The surface this minibinder covers is a patch of beta strands and neighbouring loops on a cupin domain-containing protein from the Terrabacteria group, with a mix of aliphatic, histidine and charged side chains.

Target sequence: MSAEDRVYEIFNLNNEISQYPPDPESAARHRAEILVKGETLRVIVVTALAGGTLHEHSAPGPITVQVLEGAFTLTIQGEPRQMRAGDIAVVAPRIRHEVTCEEDGAFLLTIAHLSYKPDQGNN

Starting binder, 90 residues: MSKKEKYKELFAELFGPATSPLGEEELEKAIEVIKEVAEKKGLEKYFEEFKKIKEEFKDDEELQSYFYFLGIFGSDEQIEYILKKLVEIN

The two are predicted to dock like this:
């Protein structure tokens, strides 16, 4: 049963973080667990160890990066921004960004896909 | 342009040029997500072709990183789009 068959779903992010600590032996230094696998929506909790980096990339739609624990640097177009628990960033579509873990922690990543809307040529 | 270059251009359309260090477990988790989406959408034939592409280019770290990004960060709609486009290119 996919999440799309439900009207809603509720998560406790503190519990999710507790269940999915990153493996300290993994070269990735982070762990991504998908909470919502929708047609055009992904909600992902990422736990990370200091030094772990989600390397520079972009997305075709807007994203949010919401810090839940620890400290992270969000670098957008070469400009670093320090983020701590309670901070949320919104990154416009196709803008390159990188997330580096400064202090062991977690963030919530929400991804929307703009190309989901049907383009009928007269739009 | 080679088949490999066309694949990389396709993925870069979604994620921009990107490469990430990966452990085998993280990549396999991403592949399982792609498989689950394919099964849900009736795209098993496309997933079988995707697996051949993954194996053909298993030593290409950039492509393997893109497969990871697709499974972990891609929506179900993006996964369907990519699976169909890979077959069109192949």
């Amino acid at each position: 049963m996919s999440a799309e068959d439900r009207v809603y779903e509720i998560f406790n992010l503190n519990n999710e973080i507790s269940q999915y600590p990153p493996d300290p032996e993994s070269a990735a230094r982070h762990r991504a667990e998908i909470l919502v696998k929708g047609e055009t929506l992904r909600v992902i909790v990422v736990t990370a160890l200091a030094g772990g980096t989600l390397h520079e990339h972009s997305a075709p739609g807007p994203i949010t990066v919401q810090v839940l624990e620890g400290a992270f640097t969000l670098t957008i177009q070469g400009e670093p921004r320090q983020m701590r628990a309670g901070d949320i960033a919104v990154v416009a579509p196709r803008i390159r960004h990188e997330v580096t873990c400064e202090e062991d922690g977690a963030f919530l990543l929400t991804i929307a896909h703009l190309s989901y809307k049907p383009d009928q040529g007269n739009n | 342009m080679s088949k490999k270059e066309k694949y990389k251009e396709l993925f870069a359309e979604l994620f921009g040029p990107a490469t990430s260090p990966l452990g085998e477990e993280e990549l396999e988790k991403a592949i399982e997500v792609i498989k689950e989406v394919a099964e849900k959408k009736g795209l098993e034939k496309y997933f079988e072709e995707f697996k051949k592409i993954k194996e053909e280019f298993k030593d290409d770290e950039e492509l393997q990183s893109y497969f990871y990004f697709l499974g972990i960060f891609g929506s179900d709609e993006q996964i369907e789009y990519i699976l169909k486009k890979l077959v069109e290119i192949n």

All structures and effects on binding here come from computation, not experiment. Each step makes substitutions in the parent sequence, meaning the best binder so far.

The first step is Glu77→Met in helix 5, where the glutamate only grazes target Glu39, His113, Ser115 and Tyr116. The variant should bind about as well as the parent sequence. Met77 and binder Tyr81 both settle against target Tyr116, to no clear benefit, so Glu77 stays.

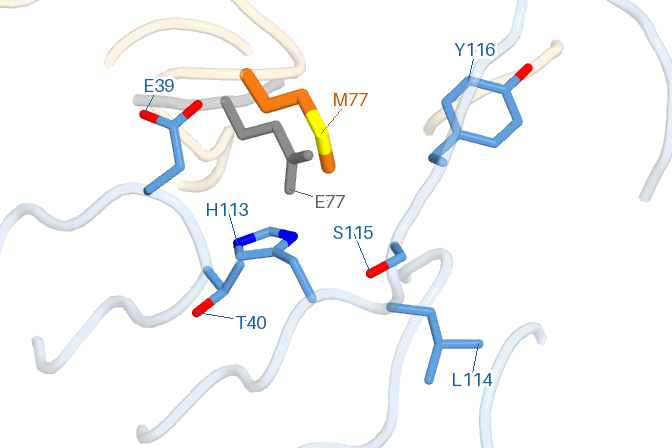
Glu77→Met near target Glu39 and Tyr116, with the old side chain gray, the new one orange and target residues blue. Dashes in these pictures mark polar contacts in a single prediction; the discussion ignores those that don't recur across predictions.

Glu77→Leu replaces the same lightly engaged glutamate. Binding is expected to stay level. Leucine rests against target Glu39 and is not kept.

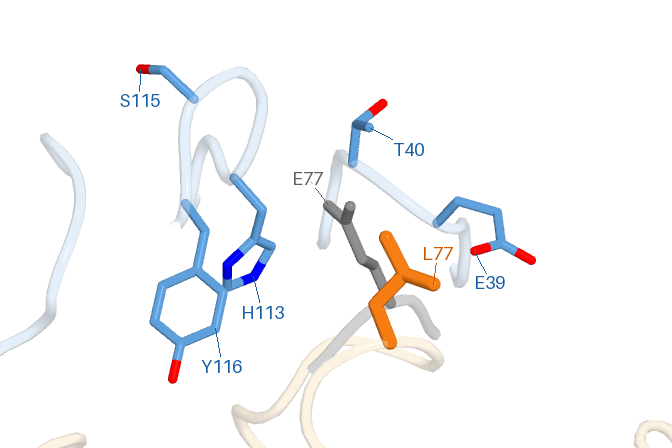
Glu77→Leu near target Glu39 and Tyr116.

Next come Ala18→Arg, Lys41→Arg and Phe73→Trp. Ala18 brushes target Glu56 and His57, Lys41 pairs with target Glu39, and Phe73 nestles among target Ile44, Leu54, Leu109 and Ile111. The prediction falls below the parent sequence, with no reliable binding arrangement. Tryptophan may be too bulky there, though either arginine could be responsible.

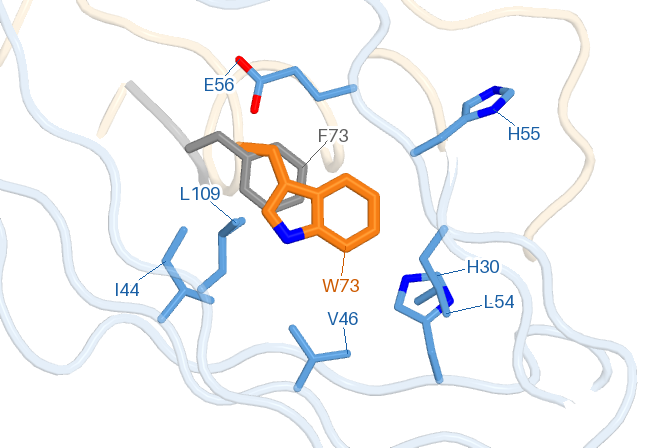
Phe73→Trp near target Ile44, Leu54 and Leu109.

Glu77→Tyr puts a ring where the glutamate skims target Tyr116. In silico, it looks like a wash. The two tyrosines pack together, but the parent sequence stands.

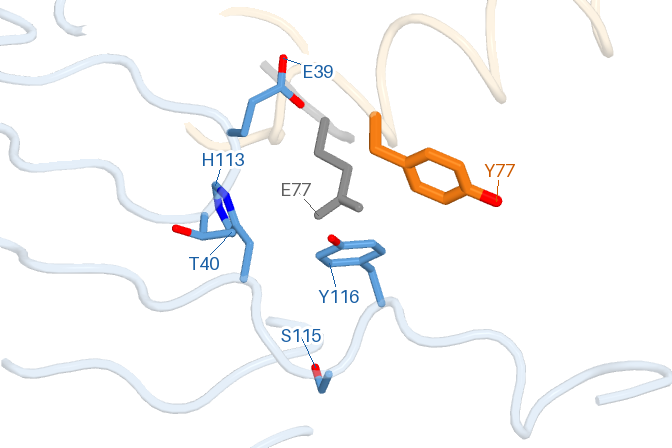
Glu77→Tyr near target His113 and Tyr116.

Glu77→Phe tries the ring without its hydroxyl at that loosely contacting position. This variant should also match the parent sequence. It reaches target Glu39 and Tyr116 and is not kept. Four neutral replacements suggest that extra packing here is worth little.

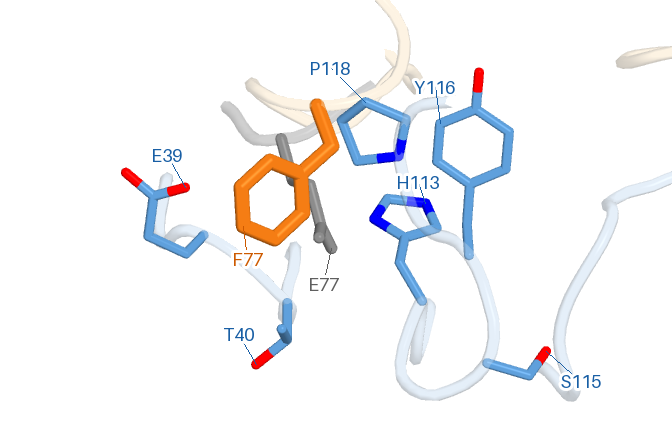
Glu77→Phe near target Glu39, Tyr116 and Pro118.

Leu70→Arg and Ile79→Arg replace a leucine with no lasting target contact and an isoleucine just within reach of target Arg42. Binding is expected to drop sharply, and the binder cannot be placed with confidence. These residues may support its own helical packing, which charges would disturb.

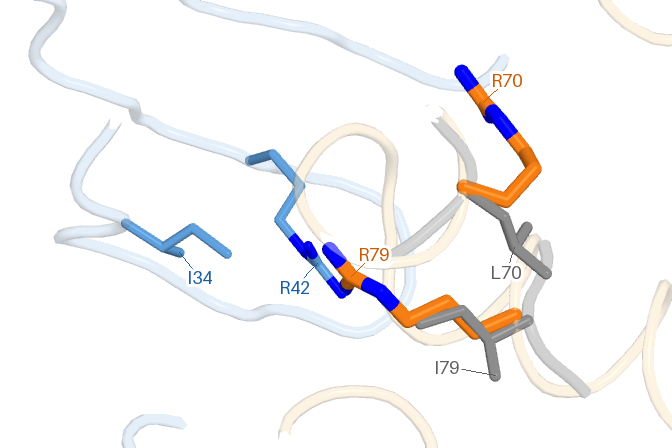
Leu70→Arg and Ile79→Arg, overlaid on the parent's pose near target Ile34 and Arg42.

Glu13→Tyr, Glu26→Leu and Leu70→Phe come together. Glu13 has a backbone hydrogen bond with target Arg94, Glu26 grazes target Ser26 and His30, and Leu70 has no steady partner on the target. The calculation puts this far below the parent sequence. No dependable complex emerges, so contacts cannot identify the cause.

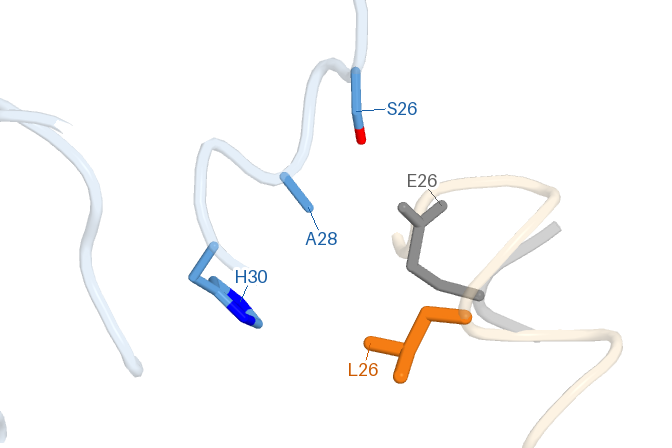
Glu26→Leu, overlaid on the parent's pose near target Ser26, Ala28 and His30.

Phe73→Ile shrinks the helix 4 side chain lying against target Ile44, Leu54, Leu109 and Ile111. Computationally, it comes out about even. Isoleucine keeps target Ile111 and adds a backbone hydrogen bond to target His113, while helix 2 loses contacts with target Ile34 and Lys37. A smaller hydrophobe seems tolerable, but Phe73 stays.

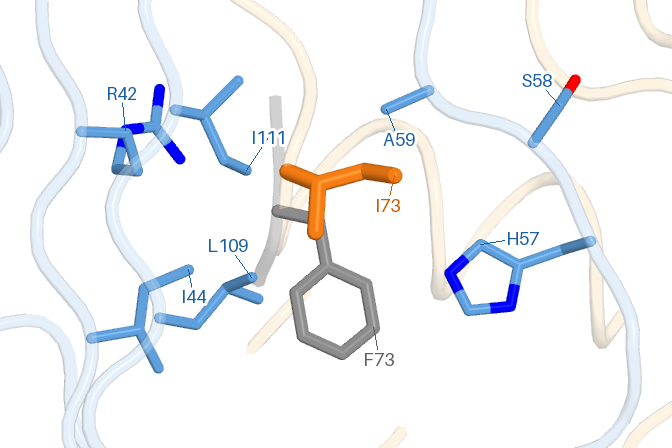
Phe73→Ile near target Ile44, Leu109 and Ile111.

Gly71→Met adds a side chain where glycine offers only a backbone hydrogen bond to target Arg42. The variant should bind more tightly, and it becomes the parent sequence. Methionine keeps that bond and covers target Ile34, which binder Val33 leaves. Binder Phe15 and Ala18 gain packing on target Pro60 and His57, although binder Lys41 loses its salt bridge. Burying more nonpolar surface probably helps, and methionine also suits a helix better than glycine does.

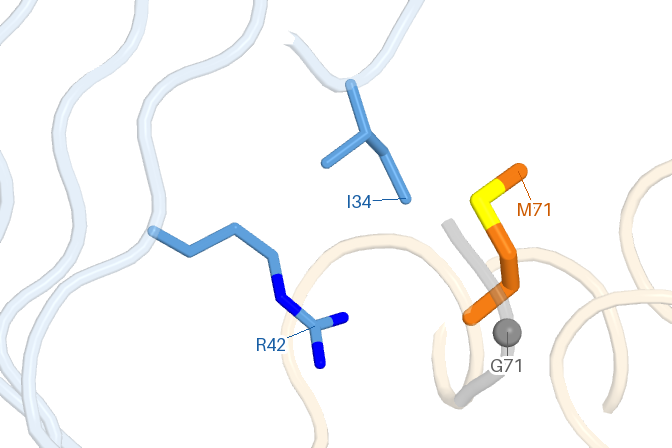
Gly71→Met near target Ile34 and Arg42.

The next step combines Thr19→Gly, Ile72→Val and Phe73→Thr. Thr19 skims target His55, Ile72 contacts target Arg42 and Ile44, and Phe73 now packs with target His57, Ala59, Ile63, Leu109 and Ile111. Binding is expected to fall steeply, and no convincing pose is found. Trimming adjacent hydrophobes may underfill the interface, while glycine could loosen the loop.

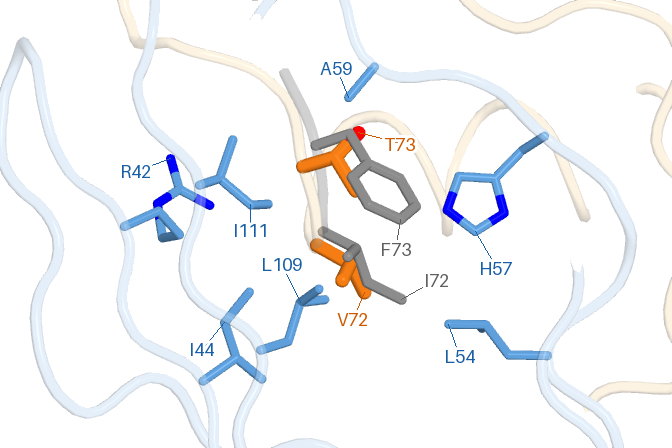
Phe73→Thr and Ile72→Val near target Ile44, Leu109 and Ile111.

Gly23→Ser and Glu26→Gln accompany Met71→Gly. Gly23 lies loosely by target Ser26 and Ala28, Glu26 hydrogen-bonds to the former and rests on the latter, and Met71 covers target Ile34. Modelling places the variant below the parent sequence. Ser23 hardly engages, Gln26 bonds to the backbone of target His30, and the packing gained with Met71 disappears. The reversion is a likely contributor, given the earlier single substitution.

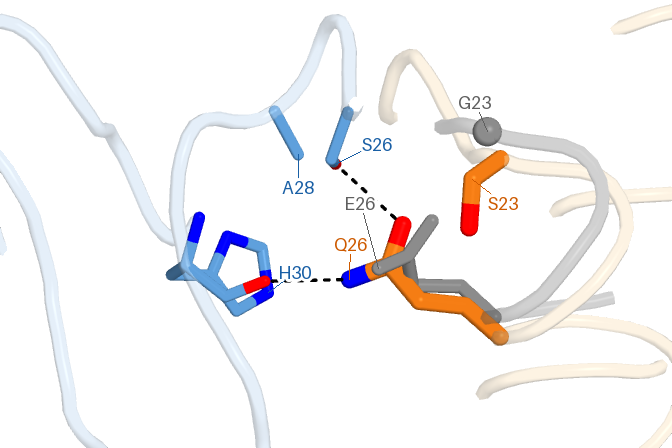
Glu26→Gln and Gly23→Ser near target Ser26, Ala28 and His30.

Phe50→Leu is paired with Ile72→Leu. Phe50, in helix 3, makes no persistent target contact, while Ile72 touches target Ile44 and bonds through its backbone to target Arg42. In silico this looks like an upgrade, and both are carried forward. Leu50 stays off the interface, while Leu72 spans target Ile44 and Leu54. Leucine's shape may fit better, though neither substitution is tested alone.

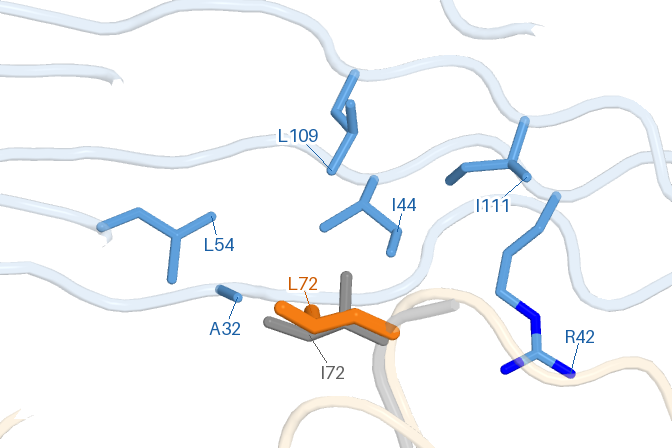
Ile72→Leu near target Arg42, Ile44 and Leu54.

Glu13→Lys reverses the charge of the helix 1 residue whose backbone bonds to target Arg94. The variant should bind less tightly than the parent sequence. Lysine holds no stable target contact, perhaps because the arginine repels it.

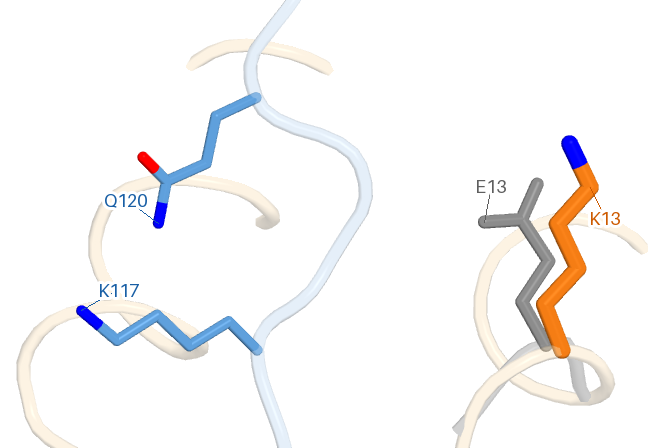
Glu13→Lys near target Lys117 and Gln120.

Glu26→Arg changes the helix 2 residue that bonds to target Ser26 and leans on target Ala28. Binding is expected to decrease greatly. Arginine only brushes target Ala28 and His30, and binder Ser20 and Leu72 lose a hydrogen bond and a packing contact, respectively. This spot probably needs a compact hydrogen-bond acceptor, which arginine is not.

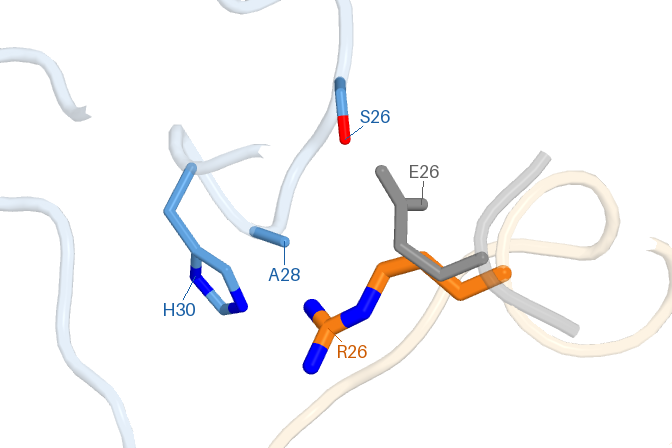
Glu26→Arg near target Ser26, Ala28 and His30.

Ser20→Met alters a loop residue that touches target His55 and hydrogen-bonds to its backbone. The calculation ranks it above the parent sequence, so it is kept. Methionine gives up that bond but lies across target Leu54 and His55. Binder Phe69 and Leu72 leave Leu54, and Leu72 regains the backbone bond to target Arg42. Nonpolar coverage from the loop apparently outweighs the lost polar contact.

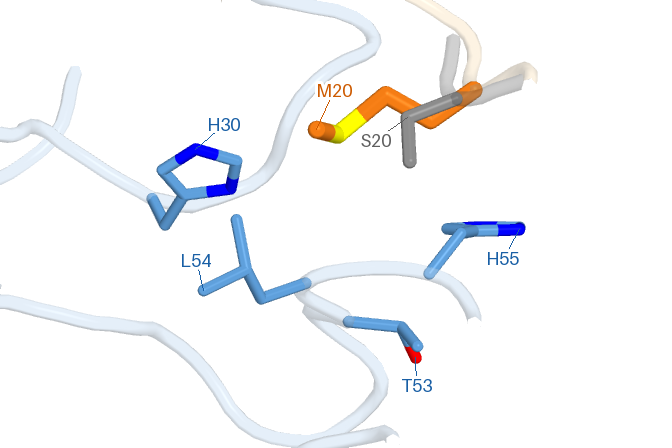
Ser20→Met near target His30, Leu54 and His55.

Glu25→Met, Phe73→Tyr and Gln78→Leu follow. Glu25 sits near the like-charged target Asp23, Phe73 occupies the patch around target His57 and Ile111, and Gln78 touches target Pro60. The modelled result is an improvement, and all three join the parent sequence. Met25 has no steady target contact, Tyr73 hydrogen-bonds to target His57 while its ring stays packed, and Leu78 meets target Tyr116. Reduced repulsion, the new bond and the new packing could each contribute.

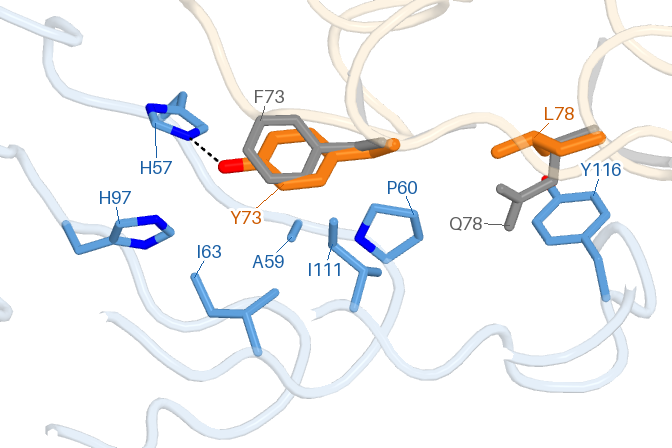
Phe73→Tyr and Gln78→Leu near target His57, Pro60 and Tyr116.

Another step makes Leu14→Ile, Gly23→Leu and Tyr81→Leu. Leu14 and Tyr81 both touch target Tyr116, Tyr81 also reaches target Pro118, and Gly23 grazes target Ser26 and Ala28. The variant should bind far less tightly. Ile14 shifts to target Pro60, Leu81 loses Pro118, and Leu23 meets target Ser26 as binder Glu26 leaves Ala28. Thinner packing around Tyr116 or crowding at position 23 may be responsible.

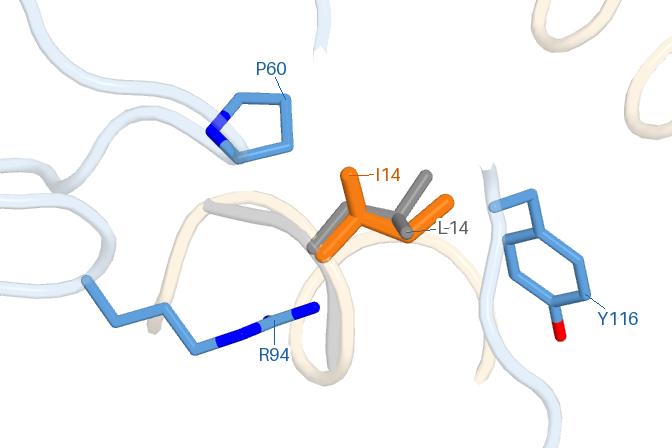
Leu14→Ile near target Pro60, Arg94 and Tyr116.

Met20→Gly and Pro21→Phe change two loop residues resting on target His55, with Met20 also covering target His30 and Leu54. Binding is expected to fall far below that of the parent sequence. Gly20 scarcely reaches His55, and Phe21 turns to target Ala27. The loop plausibly loses both packing and stiffness.

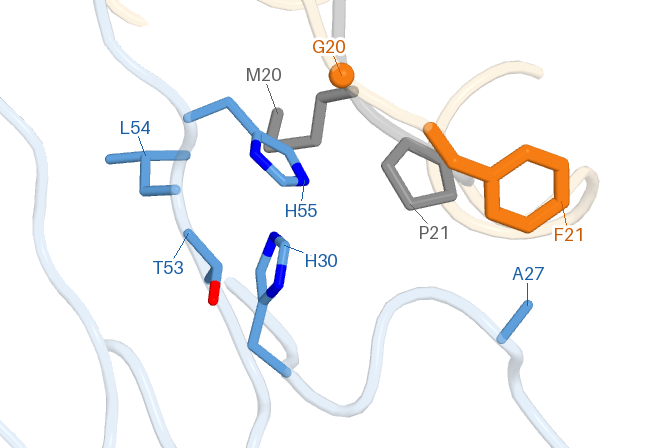
Met20→Gly and Pro21→Phe near target Ala27, Leu54 and His55.

The best design carries Ser20→Met, Glu25→Met, Phe50→Leu, Gly71→Met, Ile72→Leu, Phe73→Tyr and Gln78→Leu. It is predicted to bind far better than the starting binder, with a confidently modelled interface.

Final sequence: MSKKEKYKELFAELFGPATMPLGEMELEKAIEVIKEVAEKKGLEKYFEELKKIKEEFKDDEELQSYFYFLMLYGSDELIEYILKKLVEIN

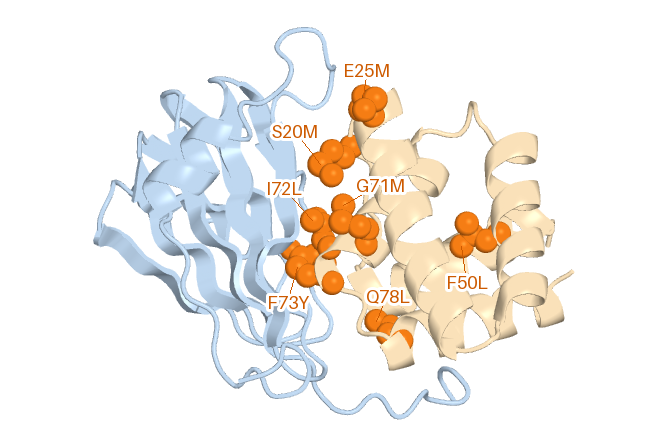
The final complex, with the target pale blue, the binder pale orange and side chains that differ from the start as orange spheres.

The predictions favor a binder that presents hydrophobic side chains from helix 4 to the target's strands: methionine at 71, leucine at 72 and a sizeable residue at 73, where tyrosine can also bond to target His57. The backbone of this stretch holds target Arg42. They also favor Met20 over target Leu54 and His55, with Pro21 beside it, and glutamates at binder positions 13 and 26. Binder Leu14, Leu78 and Tyr81 gather around target Tyr116. Of the gains, only Met20 and Met71 are supported by single substitutions.

The predictions argue against positive charge at binder positions 13 and 26, and show no reward for hydrophobes at 77. Less certainly, because these changes came in groups, they disfavor glycine at 19 or 20, threonine or tryptophan at 73, and replacing Leu70 or Ile79.